Scientist: The target is a DUF3237 family protein from Oxalobacteraceae.

Target sequence: MHKHGSINLERVVMSKVTIGKHWFPAGGGQNSVVQLVAPADNKQGVILRTISLGNGGLGQAQVAIYADTHAPASPGDGNTRQIAVYNSADFTSLIVPYEIEVPAGLGIWLGFTGSAQAQLTYDFIDE

Starting minibinder: ERKYRPPYPGMEFKEEEEKVLAEAAEKSIKEHGFIMIAVSEAEEIAEKLGLPVRKVFMFFQYYV

In silico complex, binder last:
């Protein structure tokens, strides 16, 4: 019983995260949208491998990752599915601690307000 | 009126680079009401200008 509830530091293995073959070069802009993957180009799925969202300046900023059949109509569009969002008022960042699989037929966009930034890598499934 | 506002000293563009980038940004804003750009479009502009694609995205990030 206790061995199932005990943490053995020798058995705590940090999971490796694969760096995707494609990336978003850091950046974005106030009131902008970047298309990473068009819906028609996501034929068999996309895996978001490494994801960091941040604020590269002072003042309120938001970055969102969208996955949907259509592009967001604005950087903060409430009618397009946000699968991750980060809001900050300072020089900070957040790492999304897991990979995200985006089903075939969905596109992927980044929406930016303020000095928001994103770093991520991704792979197309069966690429 | 909109212009590129470098986030730090040394993040400037040449005049000819700014013209191309601003034209692309204004076209996008006219069509969408904000800057909408695909990574492939940014890559094409970067190749045309001989710039890293990251620097192209930096222009759009700070063109306000």
């Amino acid at each position: 019983m206790h061995k199932h509830g005990s943490i053995n530091l020798e058995r705590v293995v940090m999971s490796k995260v694969t760096i995707g073959k494609h990336w978003f070069p850091a950046g974005g802009g106030q009131n902008s949208v970047v298309q990473l993957v068009a819906p028609a180009d996501n034929k068999q799925g996309v895996i978001l491998r490494t994801i960091s969202l941040g604020n590269g300046g002072l003042g309120q900023a938001q970055v969102a990752i969208y996955a949907d059949t259509h592009a967001p109509a604005s950087p903060g569009d409430g009618n397009t599915r946000q699968i991750a969002v980060y809001n900050s008022a300072d020089f900070t960042s957040l790492i999304v601690p897991y990979e995200i699989e985006v089903p075939a037929g969905l596109g992927i966009w980044l929406g930016f307000t303020g000095s928001a930034q994103a770093q991520l890598t991704y792979d197309f499934i069966d690429e | 009126e909109r212009k590129y506002r470098p986030p730090y000293p040394g993040m400037e563009f040449k005049e000819e680079e700014e013209k191309v980038l601003a034209e692309a940004a204004e076209k996008s804003i006219k069509e969408h009401g904000f800057i909408m750009i695909a990574v492939s479009e940014a890559e094409e502009i970067a190749e045309k200008l001989g710039l890293p694609v990251r620097k192209v995205f930096m222009f759009f990030q700070y063109y306000v």

Colleague: Every structure and every gain, loss or tie here is computed, not measured.

Scientist: What does Gln61Ser do in the binder's third helix?

Colleague: The modelled interaction stays about the same. Serine loses contact with target Gly27 and Gly29 but keeps the hydrogen bonds to the backbone of Gly28 and Gln30, which may be enough. The starting sequence remains the working design.

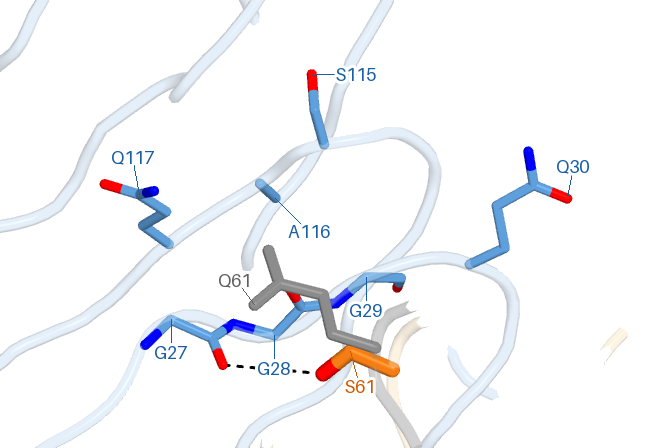
Gln61Ser near target Gly27 to Gln30, with the old side chain gray, the new one orange and target residues blue. Only one of the repeated predictions is pictured each time, with dashes for its possible hydrogen bonds; only those that persist from model to model count as bonds in the text.

Scientist: What about Ser28Ala in the first helix, with Met36Asn in the strand?

Colleague: Little change is predicted, so neither is kept. Binder position 28 makes no lasting target contact either way. Asparagine only grazes target Val33, where methionine rested, while binder Ile35 gains a backbone hydrogen bond with target Asn31. Losses and gains may cancel.

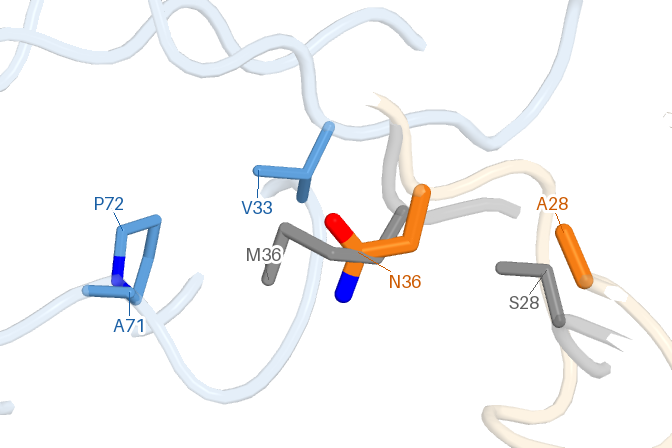
Met36Asn and Ser28Ala, with target Val33, Ala71 and Pro72.

Scientist: And Phe34Ala, Met36Tyr, Phe57Leu and Gln61Leu together?

Colleague: They are expected to make no real difference, and the working design stands. Alanine gives up the binder loop's contacts with target Val33 and Ala73 to Pro75, but tyrosine hydrogen-bonds to target Gln35 and Trp109. The binder shifts, and its Leu61 takes over target Phe24 and Val34 from position 57, so the new contacts may compensate.

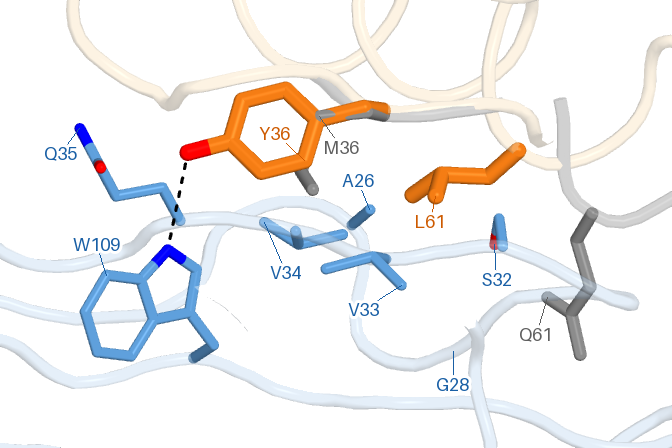
Gln61Leu and Met36Tyr, with target Val33, Val34, Gln35 and Trp109.

Scientist: How do Tyr8Phe, Phe34Thr, Ala38Gln and Arg54Val fare?

Colleague: The modelled interaction gets much weaker, with no reliable placement of the binder. Binder Phe34 lay against the target's Ala73 loop, and binder Arg54 against target Pro25 and Ala26. Shortening both could cost packing, but no single mutation can be blamed.

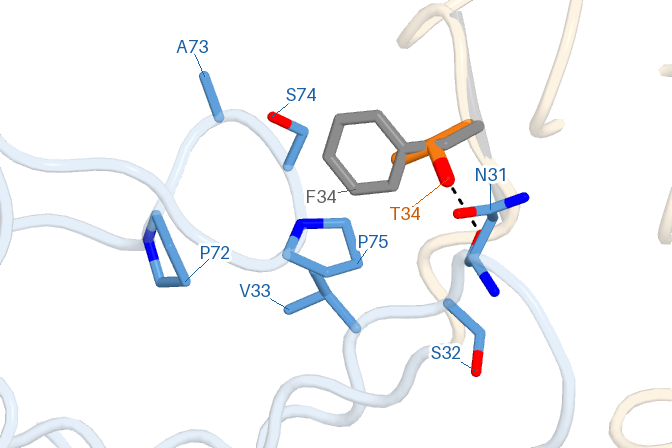
Phe34Thr beside target Val33 and Pro72 to Pro75.

Scientist: What happens with Phe57Tyr and Gln61Arg, both in the third helix?

Colleague: The modelled interaction gets stronger, and this becomes the working design. Tyrosine stays against target Phe24 and Pro25 but leaves Val34. Arginine hydrogen-bonds to target Gln117 and the backbone of Ser115, partners glutamine did not reach. Its length and hydrogen-bond donors plausibly help, though the mutations are not separated.

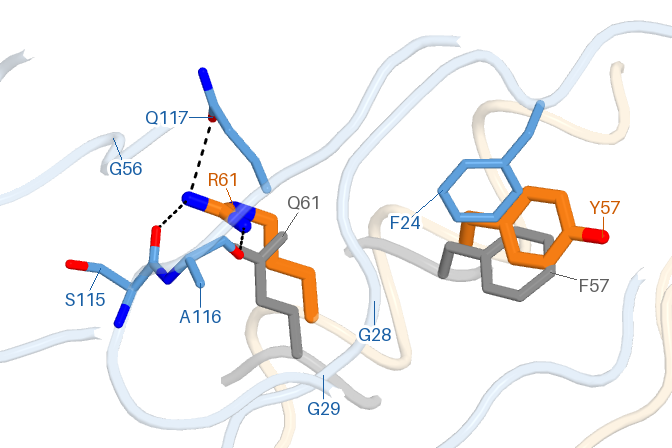
Gln61Arg and Phe57Tyr, with target Phe24, Ser115 and Gln117.

Scientist: At those same positions, what about Tyr57Val and Arg61Tyr?

Colleague: That pair is expected to hurt badly, and no dependable complex emerges. Valine probably cannot cover target Phe24 and Pro25 as the ring did, and tyrosine is unlikely to reproduce arginine's hydrogen bonds.

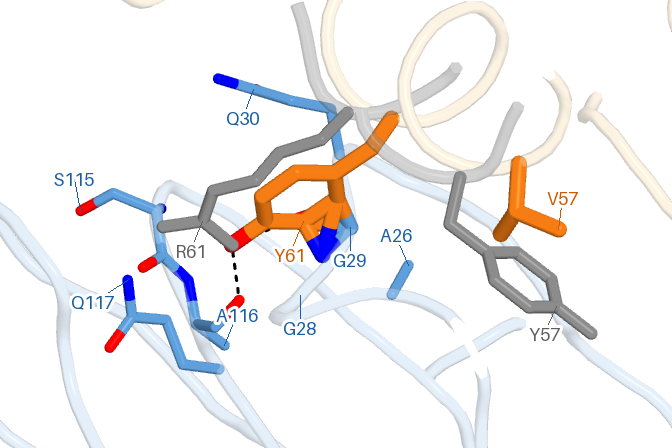
Arg61Tyr and Tyr57Val, with target Ala26, Ser115 and Gln117.

Scientist: Suppose the design takes Phe34Gln, Ile35Pro, Met36Phe and Ala42Thr?

Colleague: Predicted binding is far weaker, and the binder's position is uncertain. Binder Ile35 pairs through its backbone with target Val33. Proline lacks an amide hydrogen and fits strands poorly, so it may disrupt that pairing, although the other mutations could contribute.

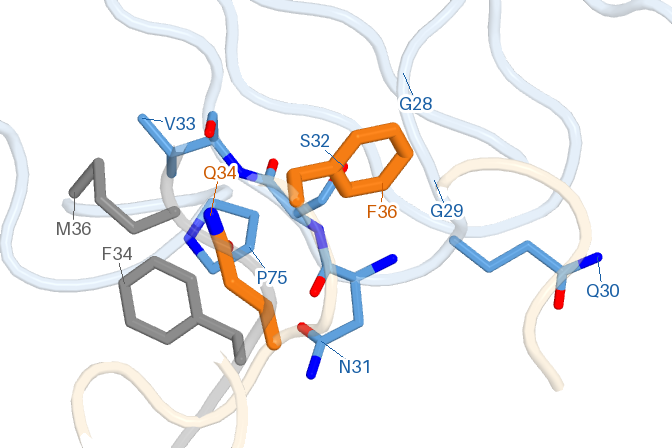
Phe34Gln and Met36Phe, laid onto the earlier design's pose, near target Asn31 to Val33 and Pro75.

Scientist: What comes of Phe34Trp with Ile37Asn?

Colleague: A much weaker modelled interaction, without a trustworthy structure. Tryptophan may be too bulky beside target Val33 and Pro75. Binder Ile37 makes backbone hydrogen bonds with target Val33 and Gln35, and asparagine, a poorer strand former, may unsettle them.

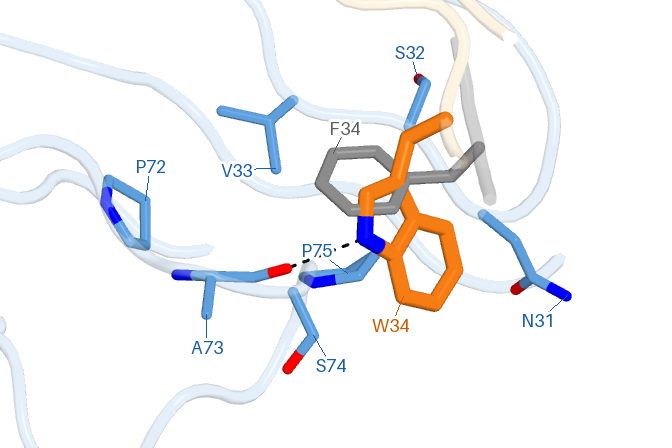
Phe34Trp beside target Asn31 to Val33 and Pro72 to Pro75.

Scientist: And Phe34Ile, Met36Val, Ile37Asn and Ala38Ser?

Colleague: These too are expected to hurt greatly, leaving no reliable contacts to read. The design removes the loop's aromatic ring and rewrites much of the pairing strand. Ile37Asn recurs, which makes it a suspect, but it is not isolated.

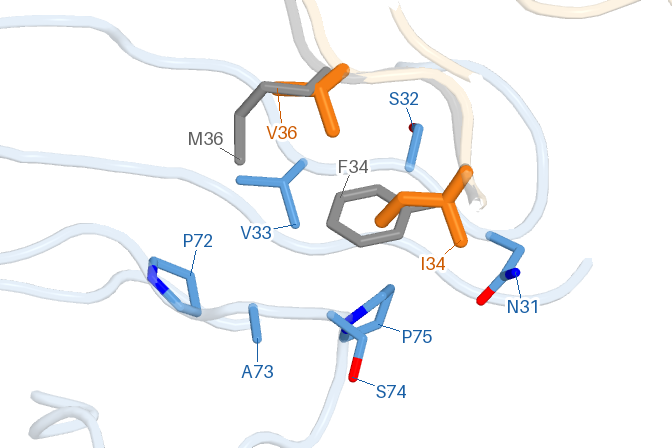
Phe34Ile and Met36Val, with target Val33 and Pro72 to Pro75.

Scientist: What does Ala38Pro do alone?

Colleague: The modelled interaction gets far weaker, with no convincing bound arrangement. Alanine only brushed target Gln35, so the cause is probably the backbone: proline may distort the strand between binder residues 37 and 39, which both hydrogen-bond to that glutamine.

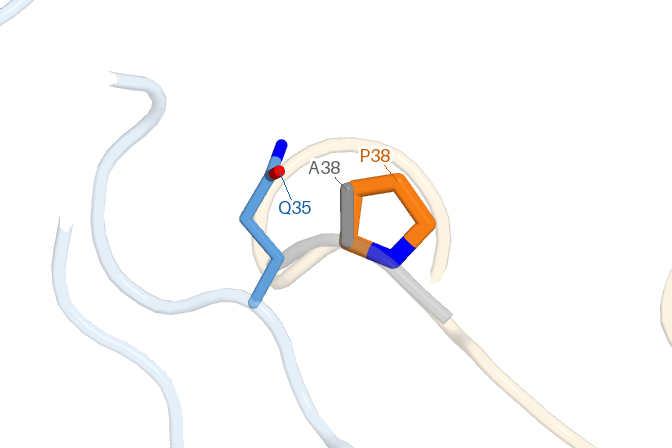
Ala38Pro beside target Gln35.

Scientist: How about Met36Ile?

Colleague: It is expected to hurt, so methionine stays. Both side chains sit against target Val33, and the contacts do not explain the difference.

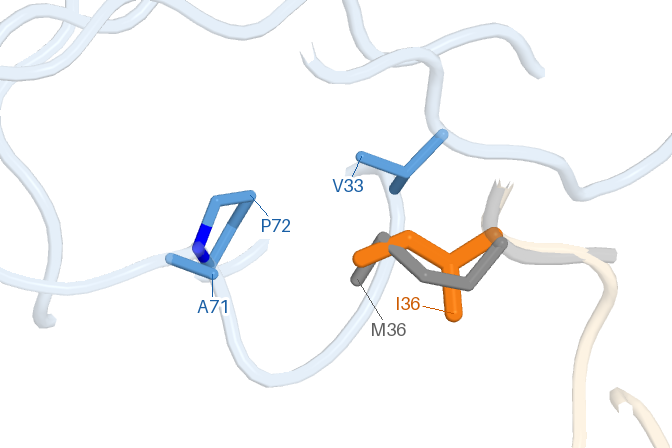
Met36Ile with target Val33, Ala71 and Pro72.

Scientist: And Tyr57Met?

Colleague: Predicted binding holds about level, and tyrosine stays. Methionine keeps target Pro25 and trades Phe24 for Ala26 and Val34. A flexible hydrophobic chain seems able to find comparable packing on this patch.

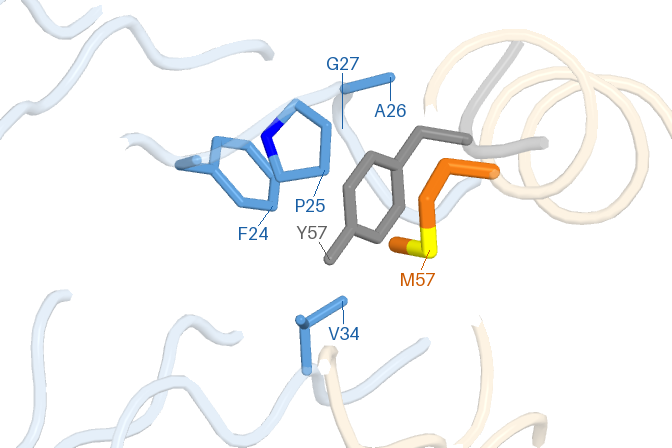
Tyr57Met with target Phe24, Pro25, Ala26 and Val34.

Scientist: What about Gly33Ala, in the loop before the strand, with Ala38Phe?

Colleague: The pair is expected to hurt severely, and the binder cannot be placed with confidence. The original residues make only glancing contact, glycine with target Asn31 and alanine with target Gln35. The loop may need a backbone shape that glycine adopts easily, or phenylalanine may crowd the paired strands. This design cannot distinguish the two.

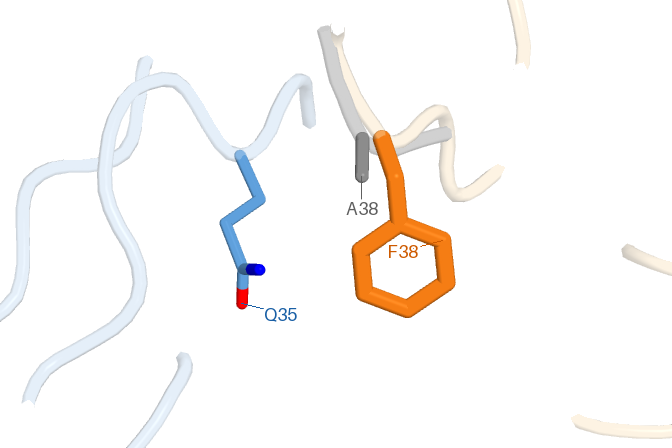
Ala38Phe beside target Gln35.

Scientist: What does Val39His do in the second helix?

Colleague: It is expected to help, and it joins the working design. Histidine keeps valine's backbone hydrogen bond with target Gln35 and its contact with Leu36. It also meets target Phe24 and hydrogen-bonds to the backbone of Trp23. A ring with polar nitrogens probably suits this spot, where hydrophobic side chains adjoin an available backbone group.

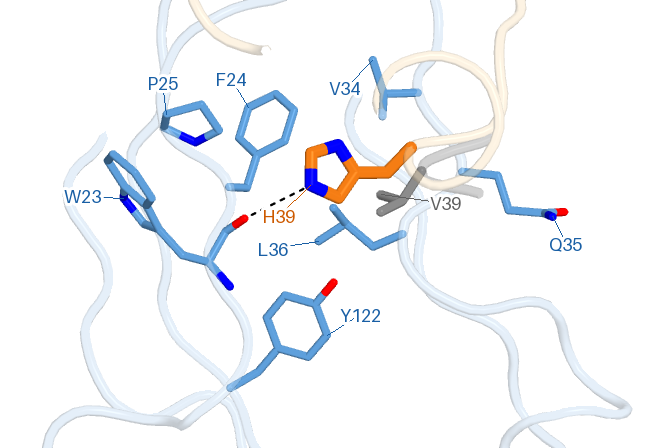
Val39His with target Trp23, Phe24, Gln35 and Leu36.

Scientist: How does Tyr57Leu fare?

Colleague: The modelled interaction gets much weaker, with no reliable complex, so tyrosine stays. Its ring rests on target Phe24, and leucine may be unable to replace that contact or adapt as methionine does. Leucine is tolerated here in the earlier design with Leu61, but there the binder shifts and Leu61 covers target Phe24, so context probably matters.

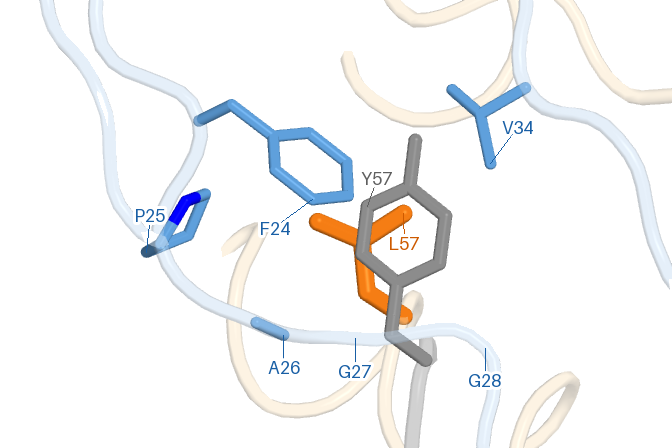
Tyr57Leu with target Phe24, Pro25, Ala26 and Val34.

Scientist: And Phe34His on its own?

Colleague: Predicted binding drops steeply, and phenylalanine is retained. Histidine still touches target Ser32, Ser74 and Pro75 but loses Val33 and Ala73. Both lost partners are nonpolar, which suggests that a smaller, more polar ring is a poor match for this surface.

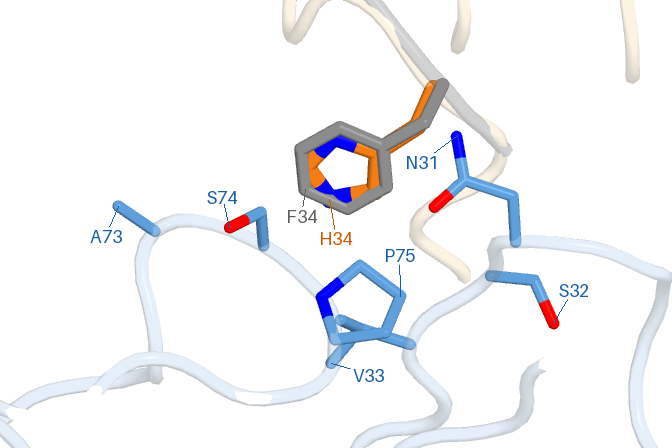
Phe34His with target Ser32, Val33 and Ala73 to Pro75.

Scientist: What happens with Ile35Gln, Ile37Thr and Ala38Lys in the strand, plus Arg54Tyr in the third helix?

Colleague: The modelled interaction gets stronger, and all four enter the working design. Binder positions 35 and 37 keep their backbone hydrogen bonds, although glutamine gives up isoleucine's contact with target Ser32. Threonine is beta-branched like isoleucine, so it probably supports the strand. Lysine lies against target Gln35, which alanine hardly reaches. Tyrosine stays on target Ala26 and exchanges arginine's hydrogen bond to the Pro25 backbone for packing against that residue, which binder Tyr57 also regains. The added packing may explain the gain, but no one mutation can take the credit.

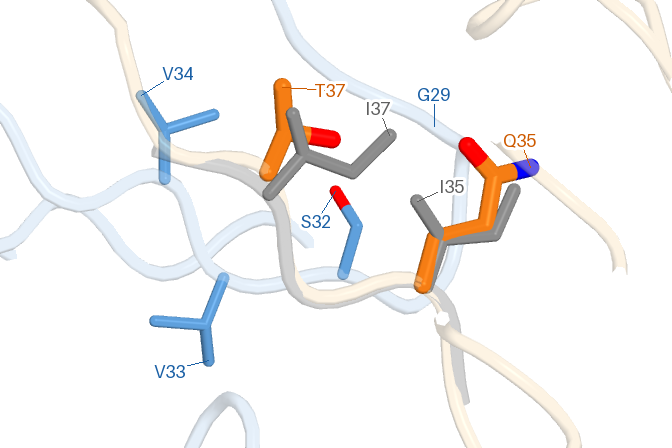
Ile35Gln and Ile37Thr, with target Ser32, Val33 and Val34.

Scientist: Which design comes out best overall?

Colleague: That last one, which is predicted to bind far better than the start and has a confidently modelled interface. It carries Ile35Gln, Ile37Thr, Ala38Lys, Val39His, Arg54Tyr, Phe57Tyr and Gln61Arg.

Final minibinder: ERKYRPPYPGMEFKEEEEKVLAEAAEKSIKEHGFQMTKHSEAEEIAEKLGLPVYKVYMFFRYYV

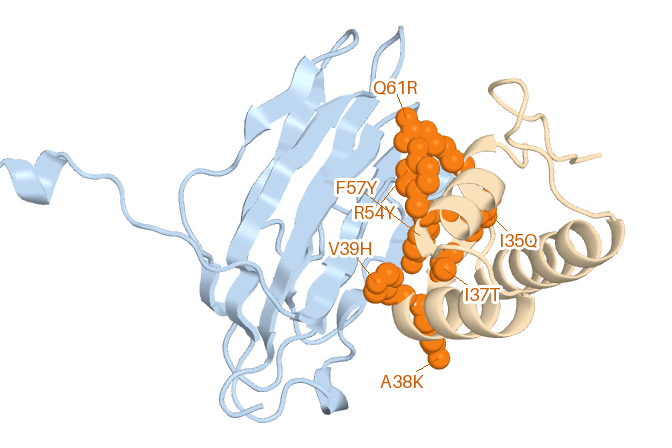
The whole final complex, with the target pale blue, the binder pale orange and the side chains that differ from the start as orange spheres.

Scientist: So what does this target want from a binder?

Colleague: The predictions favor backbone pairing of binder positions 35, 37 and 39 with target Val33 and Gln35. Polar side chains are acceptable there while the pairing survives. Around it, they favor phenylalanine at binder position 34 against target Val33 and the Ala73 loop, methionine over isoleucine at 36, and histidine at 39 to reach target Trp23 and Phe24.

From the third helix, they favor tyrosines at 54 and 57 over target Phe24 to Ala26, with methionine a comparable choice at 57. Arginine at 61 supplies long-reaching hydrogen bonds to target Ser115 through Gln117, although its benefit is only seen alongside Phe57Tyr.

The clearest things to avoid are proline in the binder's strand, histidine at 34 and, in this setting, leucine at 57. Asparagine at 37 also looks risky, though it only appears with other mutations.